# Designing a minibinder for a DUF2513 protein

The target is a DUF2513 domain-containing protein from Celeribacter halophilus.

Target sequence: MKRDPQIVRKILLEMETSEVNHFEEKLAIRGVLSKADTEQGKQNRTRAEHIRWMMDEGLIGMVPGSDVHVRVTAKGCDFLDAVRNDKIWKRTLDKLKVVGGEASLDVIKSIASKILLSVIESGLNQ

Starting binder sequence: SRERREREKEYILELADDVRDLVREAMASARDEETKEVLQEALDFLDDIEKEAKREGGVTEEFFEEASRRLRLLREEVRYMLARMRRAQ

Folding the sequences together gives this model.
Amino acid sequence: MKRDPQIVRKILLEMETSEVNHFEEKLAIRGVLSKADTEQGKQNRTRAEHIRWMMDEGLIGMVPGSDVHVRVTAKGCDFLDAVRNDKIWKRTLDKLKVVGGEASLDVIKSIASKILLSVIESGLNQ
Amino acid sequence: SRERREREKEYILELADDVRDLVREAMASARDEETKEVLQEALDFLDDIEKEAKREGGVTEEFFEEASRRLRLLREEVRYMLARMRRAQ
């Protein structure tokens, strides 16, 4: 799977503003079944792979008592809070380039959280 | 090379058979039409993979890599679906 944290952030932002009424598992299967020779098929596969990754990491999960609905978990909300701001996110990505580009979602969150804290502290010392 | 291609063909066909068994199990447990429809699409995909693997010259390097990846991903997604269905019973 090609892991892209920008897609993770995009999916979390989309889920924050909408109610998901079905289990993304069916979309994951359709993503795998999609042929790689169409742009829609590539997008379906990429989204499905990232949804599964996010579920494995605990950022999204099943709604309690539901067989079909998913939601952003508390861990997913915490991640989004660290990366929501575009300026913080850009600086987070810049730091990831320095360390070789790939990092776990936990590391990415930690970097973003430290940058956010630094911005707050700098703003207090104008 | 011919021996490698024959081993690759055997791998694809065996993996496809394993995944088909999982899909059929999930189909038997499915209760909603959308889930049944998706699982039928998976069966059709498996049929297409098997037909291409059996076709003369069908197991190219590109086919083997792509089919293997898709089959393994499908297997894992169907396993997840089955585990959830069993918990809901």
């Amino acid at each position: 799977m090609k892991r892209d944290p920008q897609i993770v952030r995009k999916i979390l932002l989309e889920m924050e503003t909408s109610e998901v009424n079905h289990f993304e598992e069916k979309l994951a299967i359709r993503g795998v079944l999609s042929k790689a020779d169409t742009e829609q098929g590539k997008q379906n596969r990429t989204r499905a792979e990232h949804i599964r990754w996010m579920m494995d990491e605990g950022l999204i999960g099943m709604v309690p008592g539901s067989d079909v609905h998913v939601r952003v978990t508390a861990k997913g909300c915490d991640f989004l809070d660290a990366v929501r701001n575009d300026k913080i996110w850009k600086r987070t990505l810049d730091k990831l380039k320095v360390v070789g580009g790939e990092a776990s979602l936990d590391v990415i969150k930690s970097i973003a959280s430290k940058i956010l804290l630094s911005v707050i502290e700098s703003g207090l010392n104008q | 090379s011919r021996e490698r291609r024959e081993r690759e063909k055997e791998y694809i066909l065996e993996l496809a058979d394993d995944v088909r068994d999982l899909v059929r199990e999930a189909m038997a447990s499915a209760r909603d039409e959308e889930t049944k429809e998706v699982l039928q699409e998976a069966l059709d995909f498996l049929d297409d993979i098997e037909k291409e693997a059996k076709r003369e010259g069908g197991v190219t390097e590109e086919f083997f890599e792509e089919a293997s990846r898709r089959l393994r991903l499908l297997r894992e997604e169907v396993r997840y679906m089955l585990a959830r269905m069993r918990r809901a019973q």

Every structure and outcome described here is a model's prediction, not an experimental measurement.

## R70F

Applied to the starting binder, our initial template, R70F is predicted to be detrimental to binding. Binder Arg70, on helix 3, hydrogen-bonds to the backbone of target Val32, Leu33 and Ser34, though it also lies near the like-charged target Arg45. Phenylalanine removes both the bonds and the repulsion, and the candidate has no reliable pose. A broad, rigid ring may fit poorly here.

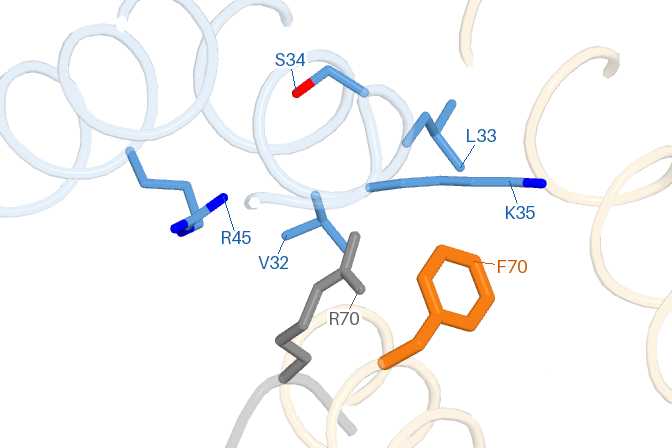
R70F near target Val32, Leu33, Ser34 and Arg45, with the old side chain gray, the new one orange and target residues blue. In every panel, a dashed line is a polar contact in that particular model; only those that persist from model to model count as bonds in the text.

## E41G

With E41G, the binder's predicted hold on the target is neither tighter nor looser, so the template stays. Binder Glu41, on helix 2, forms a salt bridge with target Arg30. Glycine cannot, and the candidate's placement is uncertain. The tie suggests that this bridge adds little in the starting design.

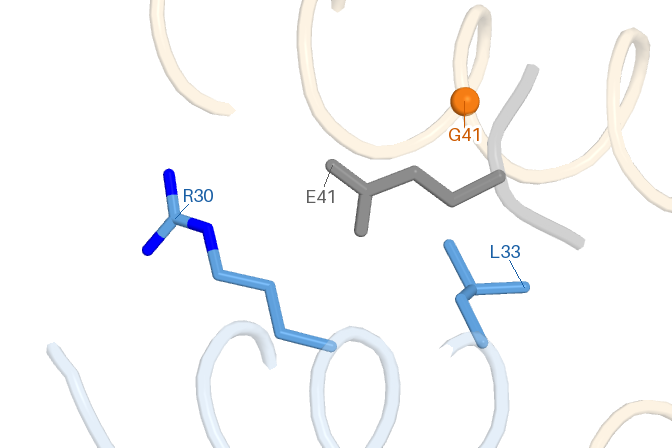
E41G beside target Arg30 and Leu33.

## L74K + R84A

The computed outcome for L74K + R84A, against the template, is a loss. Binder Leu74 rests against target Leu33. Binder Arg84 touches target Phe23, pairs with target Glu25 and hydrogen-bonds to the backbone of target Asp67. No dependable pose emerges. Either a charge at a greasy contact or the removal of arginine's long reach could be responsible.

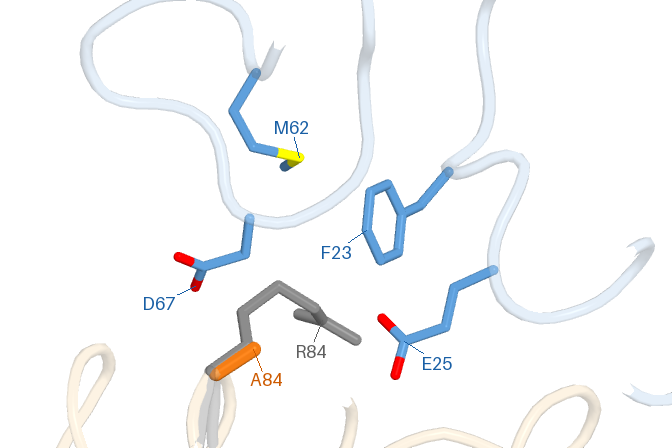
R84A laid onto the template's pose, near target Phe23, Glu25 and Asp67.

## R70W + L73M

Compared with the template, R70W + L73M produces looser predicted binding. Tryptophan replaces binder Arg70 and its backbone bonds, while methionine replaces Leu73, which leans on target Val32. The model cannot place the candidate with confidence. Another large ring at position 70 is a plausible cause, though the methionine may contribute.

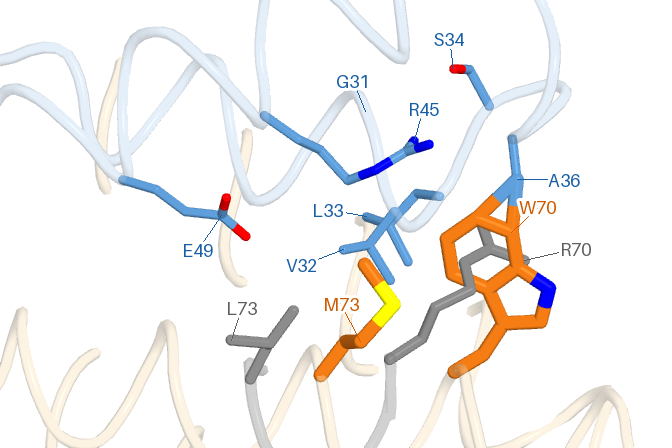
R70W + L73M near target Val32, Leu33, Ser34 and Arg45.

## L74P + Y80L

L74P + Y80L is predicted to harm binding. Binder Leu74 covers target Leu33, and binder Tyr80 lies against target Phe23, Glu25 and Arg52. The new arrangement is unresolved. Proline lacks the backbone hydrogen a helix needs, so distortion of helix 3 is a reasonable suspect, but the swaps cannot be judged separately.

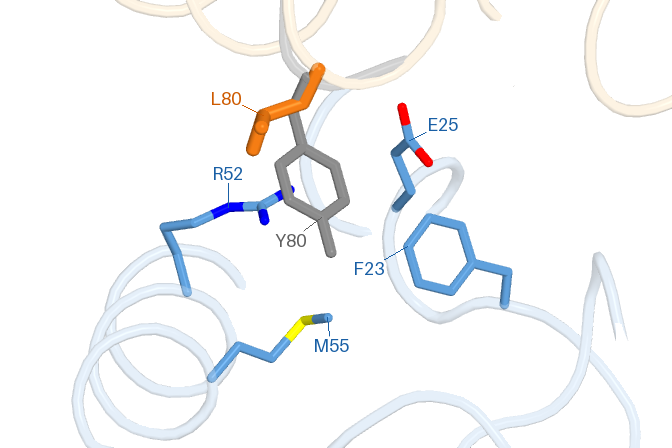
Y80L laid onto the template's pose, near target Phe23, Glu25 and Arg52.

## E37Y

After E37Y, the modelled grip on the target is looser. Binder Glu37, on helix 2, only grazes target Arg30, and the tyrosine version finds no trustworthy pose. So faint a contact does not explain the loss, although a negative charge may help near arginine even without a close pairing.

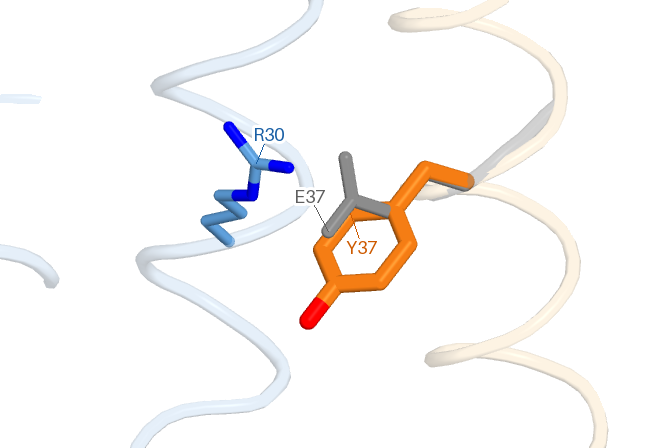
E37Y laid onto the template's pose, beside target Arg30.

## E34D + D48E + Y80N + M85L

For E34D + D48E + Y80N + M85L, the predicted outcome is a large gain, and this candidate becomes the template. Binder Glu34 touches target Lys26 and pairs with target Arg30; the shorter Asp34 pairs with Lys26 instead. Binder position 48 has no steady contact before or after. Binder Asn80 keeps only tyrosine's contact with target Arg52, while binder Leu85 reaches target Asp67, where methionine had no lasting partner.

In the binder's loop, Arg31 and Asp32 gain backbone hydrogen bonds to target Asp67, and Asp32 gives up its salt bridge with target Lys26. This new anchoring may help, but no single swap can take the credit.

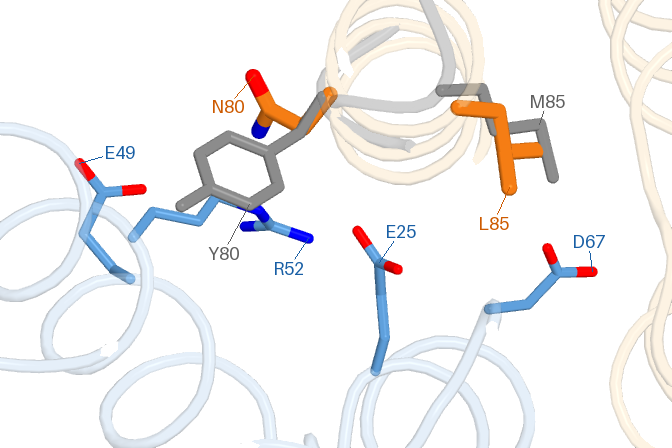
Y80N + M85L near target Glu25, Arg52 and Asp67, with the old binder laid onto the new pose.

## R31N + L73N + E77K + M81F

Relative to the new template, R31N + L73N + E77K + M81F gives much looser computed binding, and the pose shifts. Binder Asn31 loses arginine's hold on target Asp67, while binder Asn73 still touches target Val32. Binder Glu77 lies against target Arg45 and pairs with target Arg52; lysine sits by target Ala28 and Ile29 instead. Binder Phe81 keeps methionine's contacts with target Glu25 and Ile29 and adds His22 and Lys26.

Binder Asp32 also leaves target Asp67, and binder Glu37 loses the salt bridge it has formed with target Arg30. The ring's wider contact apparently cannot offset the lost polar anchors.

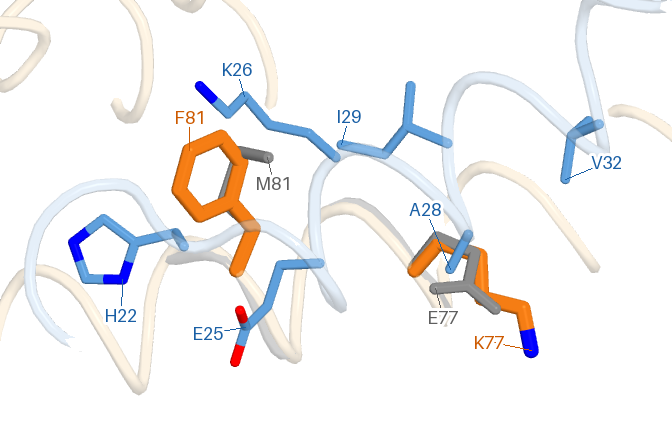
M81F + E77K near target His22, Glu25, Lys26, Ala28 and Ile29, with the old binder laid onto the new pose.

## T35N + E41I + A42M + F45V

Applied to the template, T35N + E41I + A42M + F45V is predicted to be highly detrimental. On binder helix 2, Thr35 brushes target Asp67 and Val68, Glu41 pairs with target Arg30, Ala42 skims target Leu33, and Phe45 rests on that same leucine. No credible pose results. Losing the acid while reshaping the hydrophobic cover over Leu33 may be too disruptive.

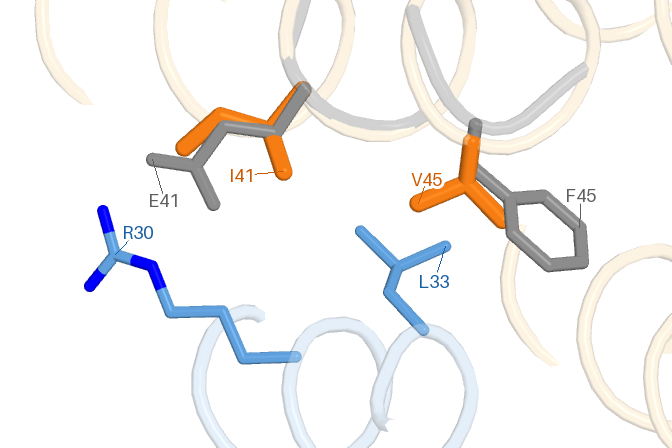
E41I + F45V laid onto the template's pose, near target Arg30 and Leu33.

## R31L + L74E

With R31L + L74E, the expected hold is far looser. Binder Arg31 touches target Asp67 and makes a backbone hydrogen bond with it, while binder Leu74 meets target Leu33. The candidate's position is uncertain. Burying glutamate against leucine would cost it its surrounding water, though the loop swap may matter too.

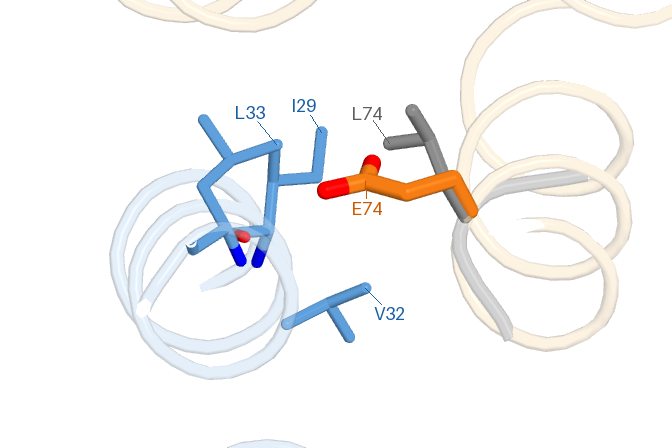
L74E laid onto the template's pose, near target Ile29, Val32 and Leu33.

## E37L + R70A + L73Q + E77D

The modelled result of E37L + R70A + L73Q + E77D is a large loss, with no reliable pose. On the binder, Leu37 cannot keep glutamate's bridge to target Arg30, and Ala70 cannot make arginine's bonds to the target backbone. Gln73 puts a polar group by target Val32, and Asp77 shortens the acid that reaches target Arg52. Any of these could contribute.

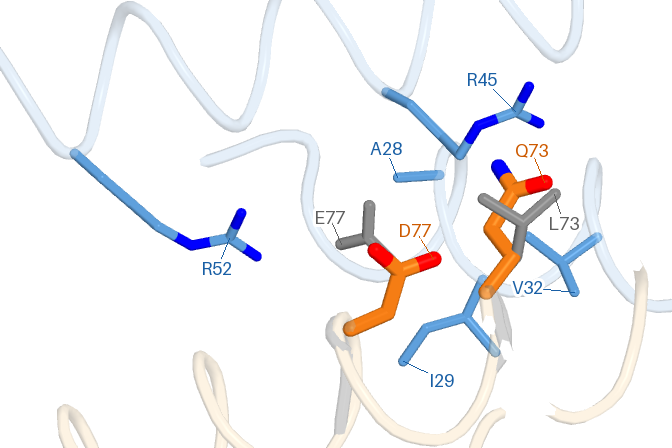
E77D + L73Q laid onto the template's pose, near target Val32, Arg45 and Arg52.

## L73F

Against the template, L73F produces far looser predicted binding. Binder Leu73 nestles against target Val32, whereas the phenylalanine candidate cannot be placed convincingly. Both residues are hydrophobic, so the likely problem is shape: the ring may be too wide or rigid for this spot.

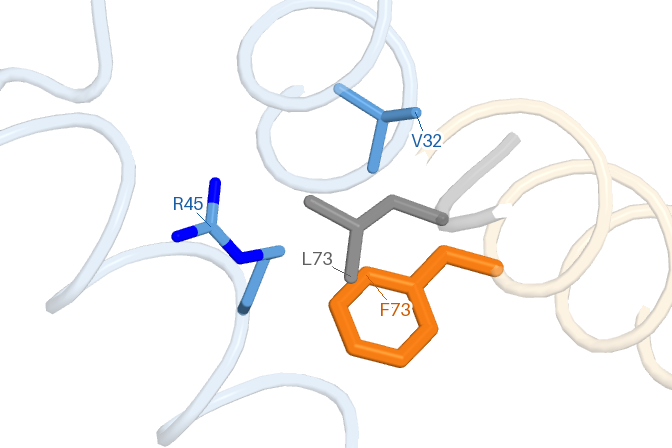
L73F near target Val32 and Arg45.

## R70I

R70I is predicted to benefit binding and is carried forward into the template. Binder Arg70's hydrogen bonds to the backbone of target Val32, Leu33 and Ser34 give way to isoleucine's contacts with target Lys35 and Ala36. The pose shifts, and binder Arg31 and Asp32 lose their backbone bonds to target Asp67. In exchange, binder Glu37 gains a salt bridge with target Lys10, and binder Glu41 touches target Gln40 and hydrogen-bonds to target Asn44.

Arginine's bonds are evidently dispensable. A compact, branched side chain seems to permit a better seating than the aromatic rings did, although those were tried on the starting design.

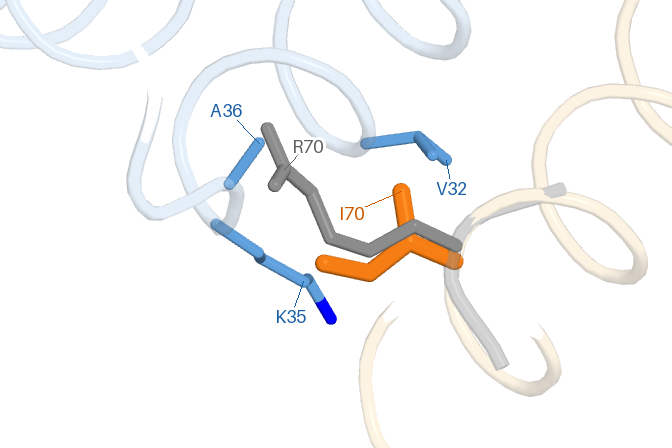
R70I near target Val32, Lys35 and Ala36, with the old binder laid onto the new pose.

## E41F + I70P

After E41F + I70P, the computed hold is much looser, and no pose stands out. Phenylalanine cannot reproduce binder Glu41's polar links to target Arg30 and Asn44. Proline replaces binder Ile70, next to target Lys35 and Ala36, and may bend helix 3. Either could explain the drop.

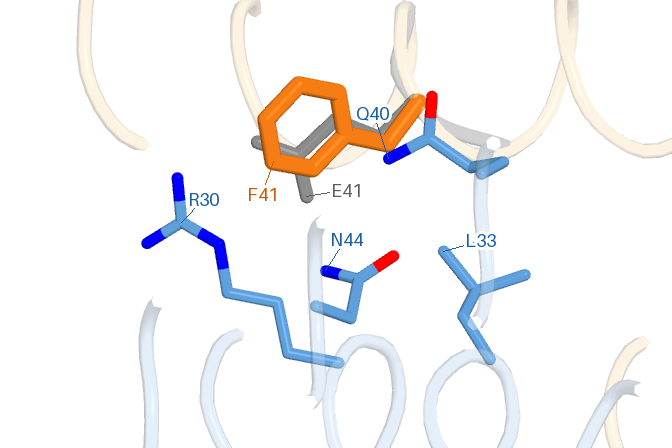
E41F laid onto the template's pose, near target Arg30, Gln40 and Asn44.

## E41Y

For E41Y, the predicted outcome is a large loss. Binder Glu41 engages target Arg30, Gln40 and Asn44, while the tyrosine candidate has no dependable placement. Glycine was neutral here in the starting design, so either the acid matters more in the shifted pose, or the ring crowds the site, or both.

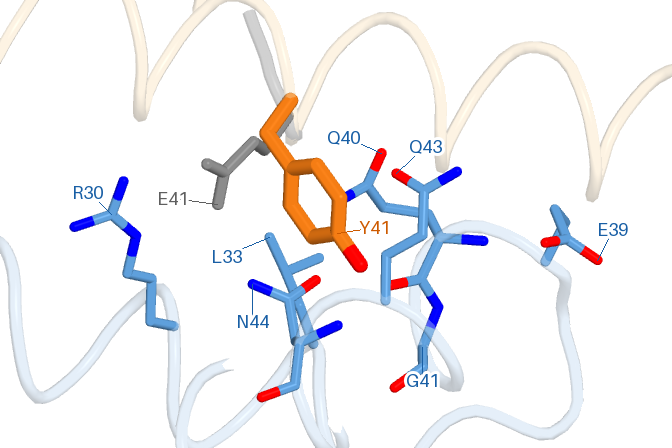
E41Y laid onto the template's pose, near target Arg30, Leu33, Gln40 and Asn44.

## T35D + L73E

Compared with the template, T35D + L73E yields tighter modelled binding, and both swaps are kept. Binder Thr35 only skims target His22 and Lys26, but aspartate forms a salt bridge with that lysine. Binder Glu73 preserves leucine's contact with target Val32 and adds a bridge to target Lys35: its stem can lie against a hydrophobic neighbor while its tip meets a charge. The new pairings plausibly outweigh binder Arg84's approach to the like-charged target Lys26, though their shares are unknown.

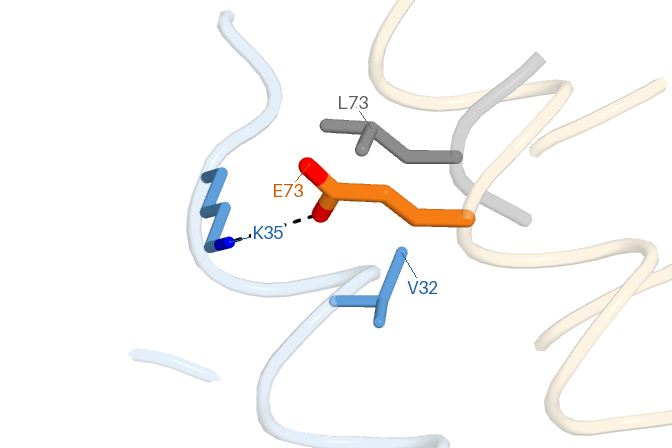
L73E beside target Val32 and Lys35.

## E37Q + E41Y + E73W + M81R

E37Q + E41Y + E73W + M81R is predicted to be very damaging to binding, and the pose becomes uncertain. The binder loses the acids that pair with target Lys10 and Arg30 (Glu37), Arg30 (Glu41) and Lys35 (Glu73). Arginine also replaces binder Met81, which lies over target Glu25 and Ile29. E41Y alone caused a large predicted loss in the previous template, so little can be concluded about the others.

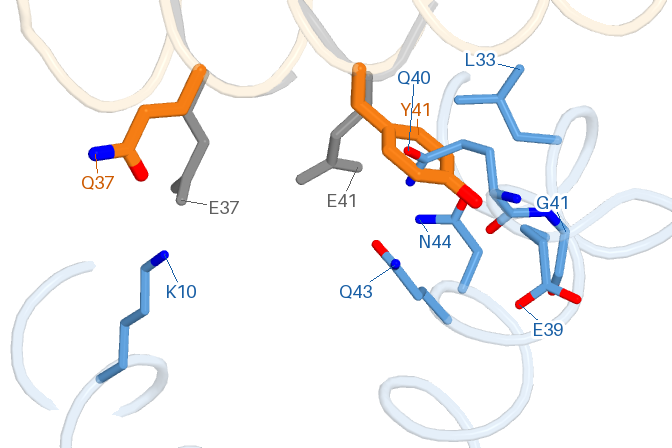
E41Y + E37Q laid onto the template's pose, near target Lys10, Gln40 and Asn44.

## D34K + E37Q + E48L + R84Y

With D34K + E37Q + E48L + R84Y, the expected grip is far looser, and no convincing pose remains. Binder Asp34 touches target Glu14 and Lys26, so lysine would trade one like-charged neighbor for another. Binder Gln37 lacks the charge for bridges to target Lys10 and Arg30. Binder Glu48 now lies along target Thr38 and Glu39 and hydrogen-bonds to the backbone of Glu39 and Gln40, which leucine's side chain cannot do. Binder Tyr84 cannot keep arginine's bridge to target Glu25. The cost may be cumulative.

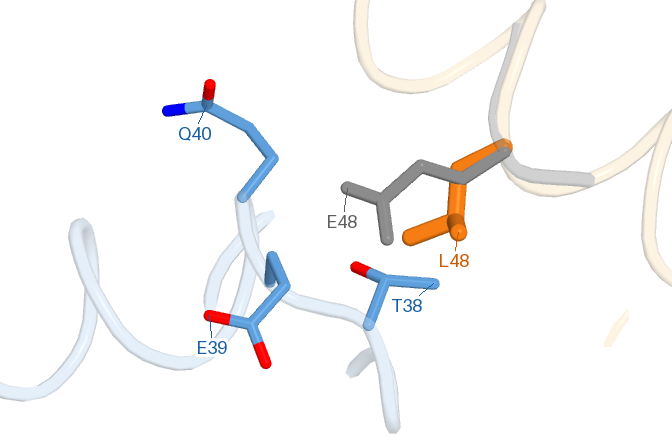
E48L laid onto the template's pose, near target Thr38, Glu39 and Gln40.

## D34H

The computed outcome for D34H is a wash, and the template is retained. Like aspartate, binder His34 touches target Glu14 and Lys26. It also removes the charge clash with Glu14 and hydrogen-bonds to target Thr17. The contacts look better, and they do not explain the lack of gain.

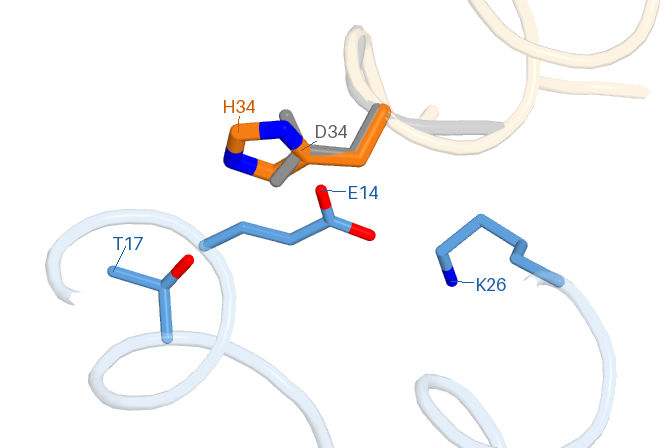
D34H near target Glu14, Thr17 and Lys26.

## The resulting design

The best design carries E34D + T35D + D48E + R70I + L73E + Y80N + M85L. It is predicted to bind far better than the starting binder, and its interface is modelled with confidence.

Final binder sequence: SRERREREKEYILELADDVRDLVREAMASARDEDDKEVLQEALDFLDEIEKEAKREGGVTEEFFEEASRILRELREEVRNMLARLRRAQ

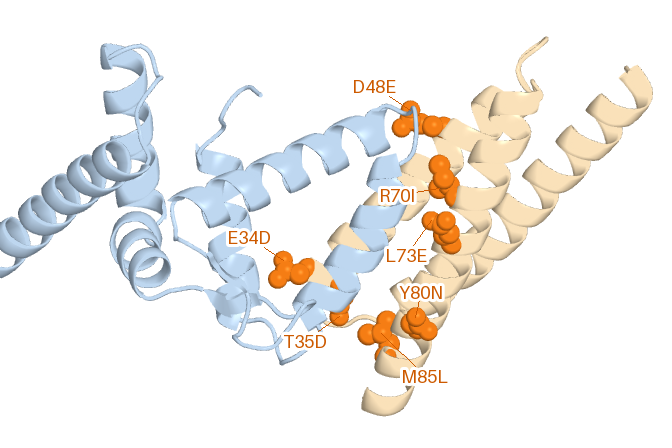
The whole final complex, with the target pale blue, the binder pale orange and the side chains that differ from the start as orange spheres.

## What this target wants from a binder

The predictions favor a hydrophobic center bordered by acids, presented on binder helices 2 and 3. In the center, binder Val38 and Met81 cover target Ile29, and binder Phe45 and Leu74 cover target Leu33. None was varied alone, so this support is mainly structural. Binder position 70 favors the compact isoleucine, against target Lys35 and Ala36.

Around that center, the models favor acids facing the target's positive residues: binder Asp35 for Lys26, Glu37 for Lys10 and Arg30, Glu41 for Arg30, and Glu73 for Lys35. At the edges, binder Glu48 bonds to the target backbone and binder Arg84 pairs with target Glu25. Binder position 34 accepts aspartate or histidine about equally.

The predictions argue most directly against aromatic rings at binder positions 37, 41, 70 and 73, each unfavorable as a single swap in the template where it was tried. With less certainty, because these came bundled with other swaps, they also disfavor proline in helix 3 and a charge at position 74.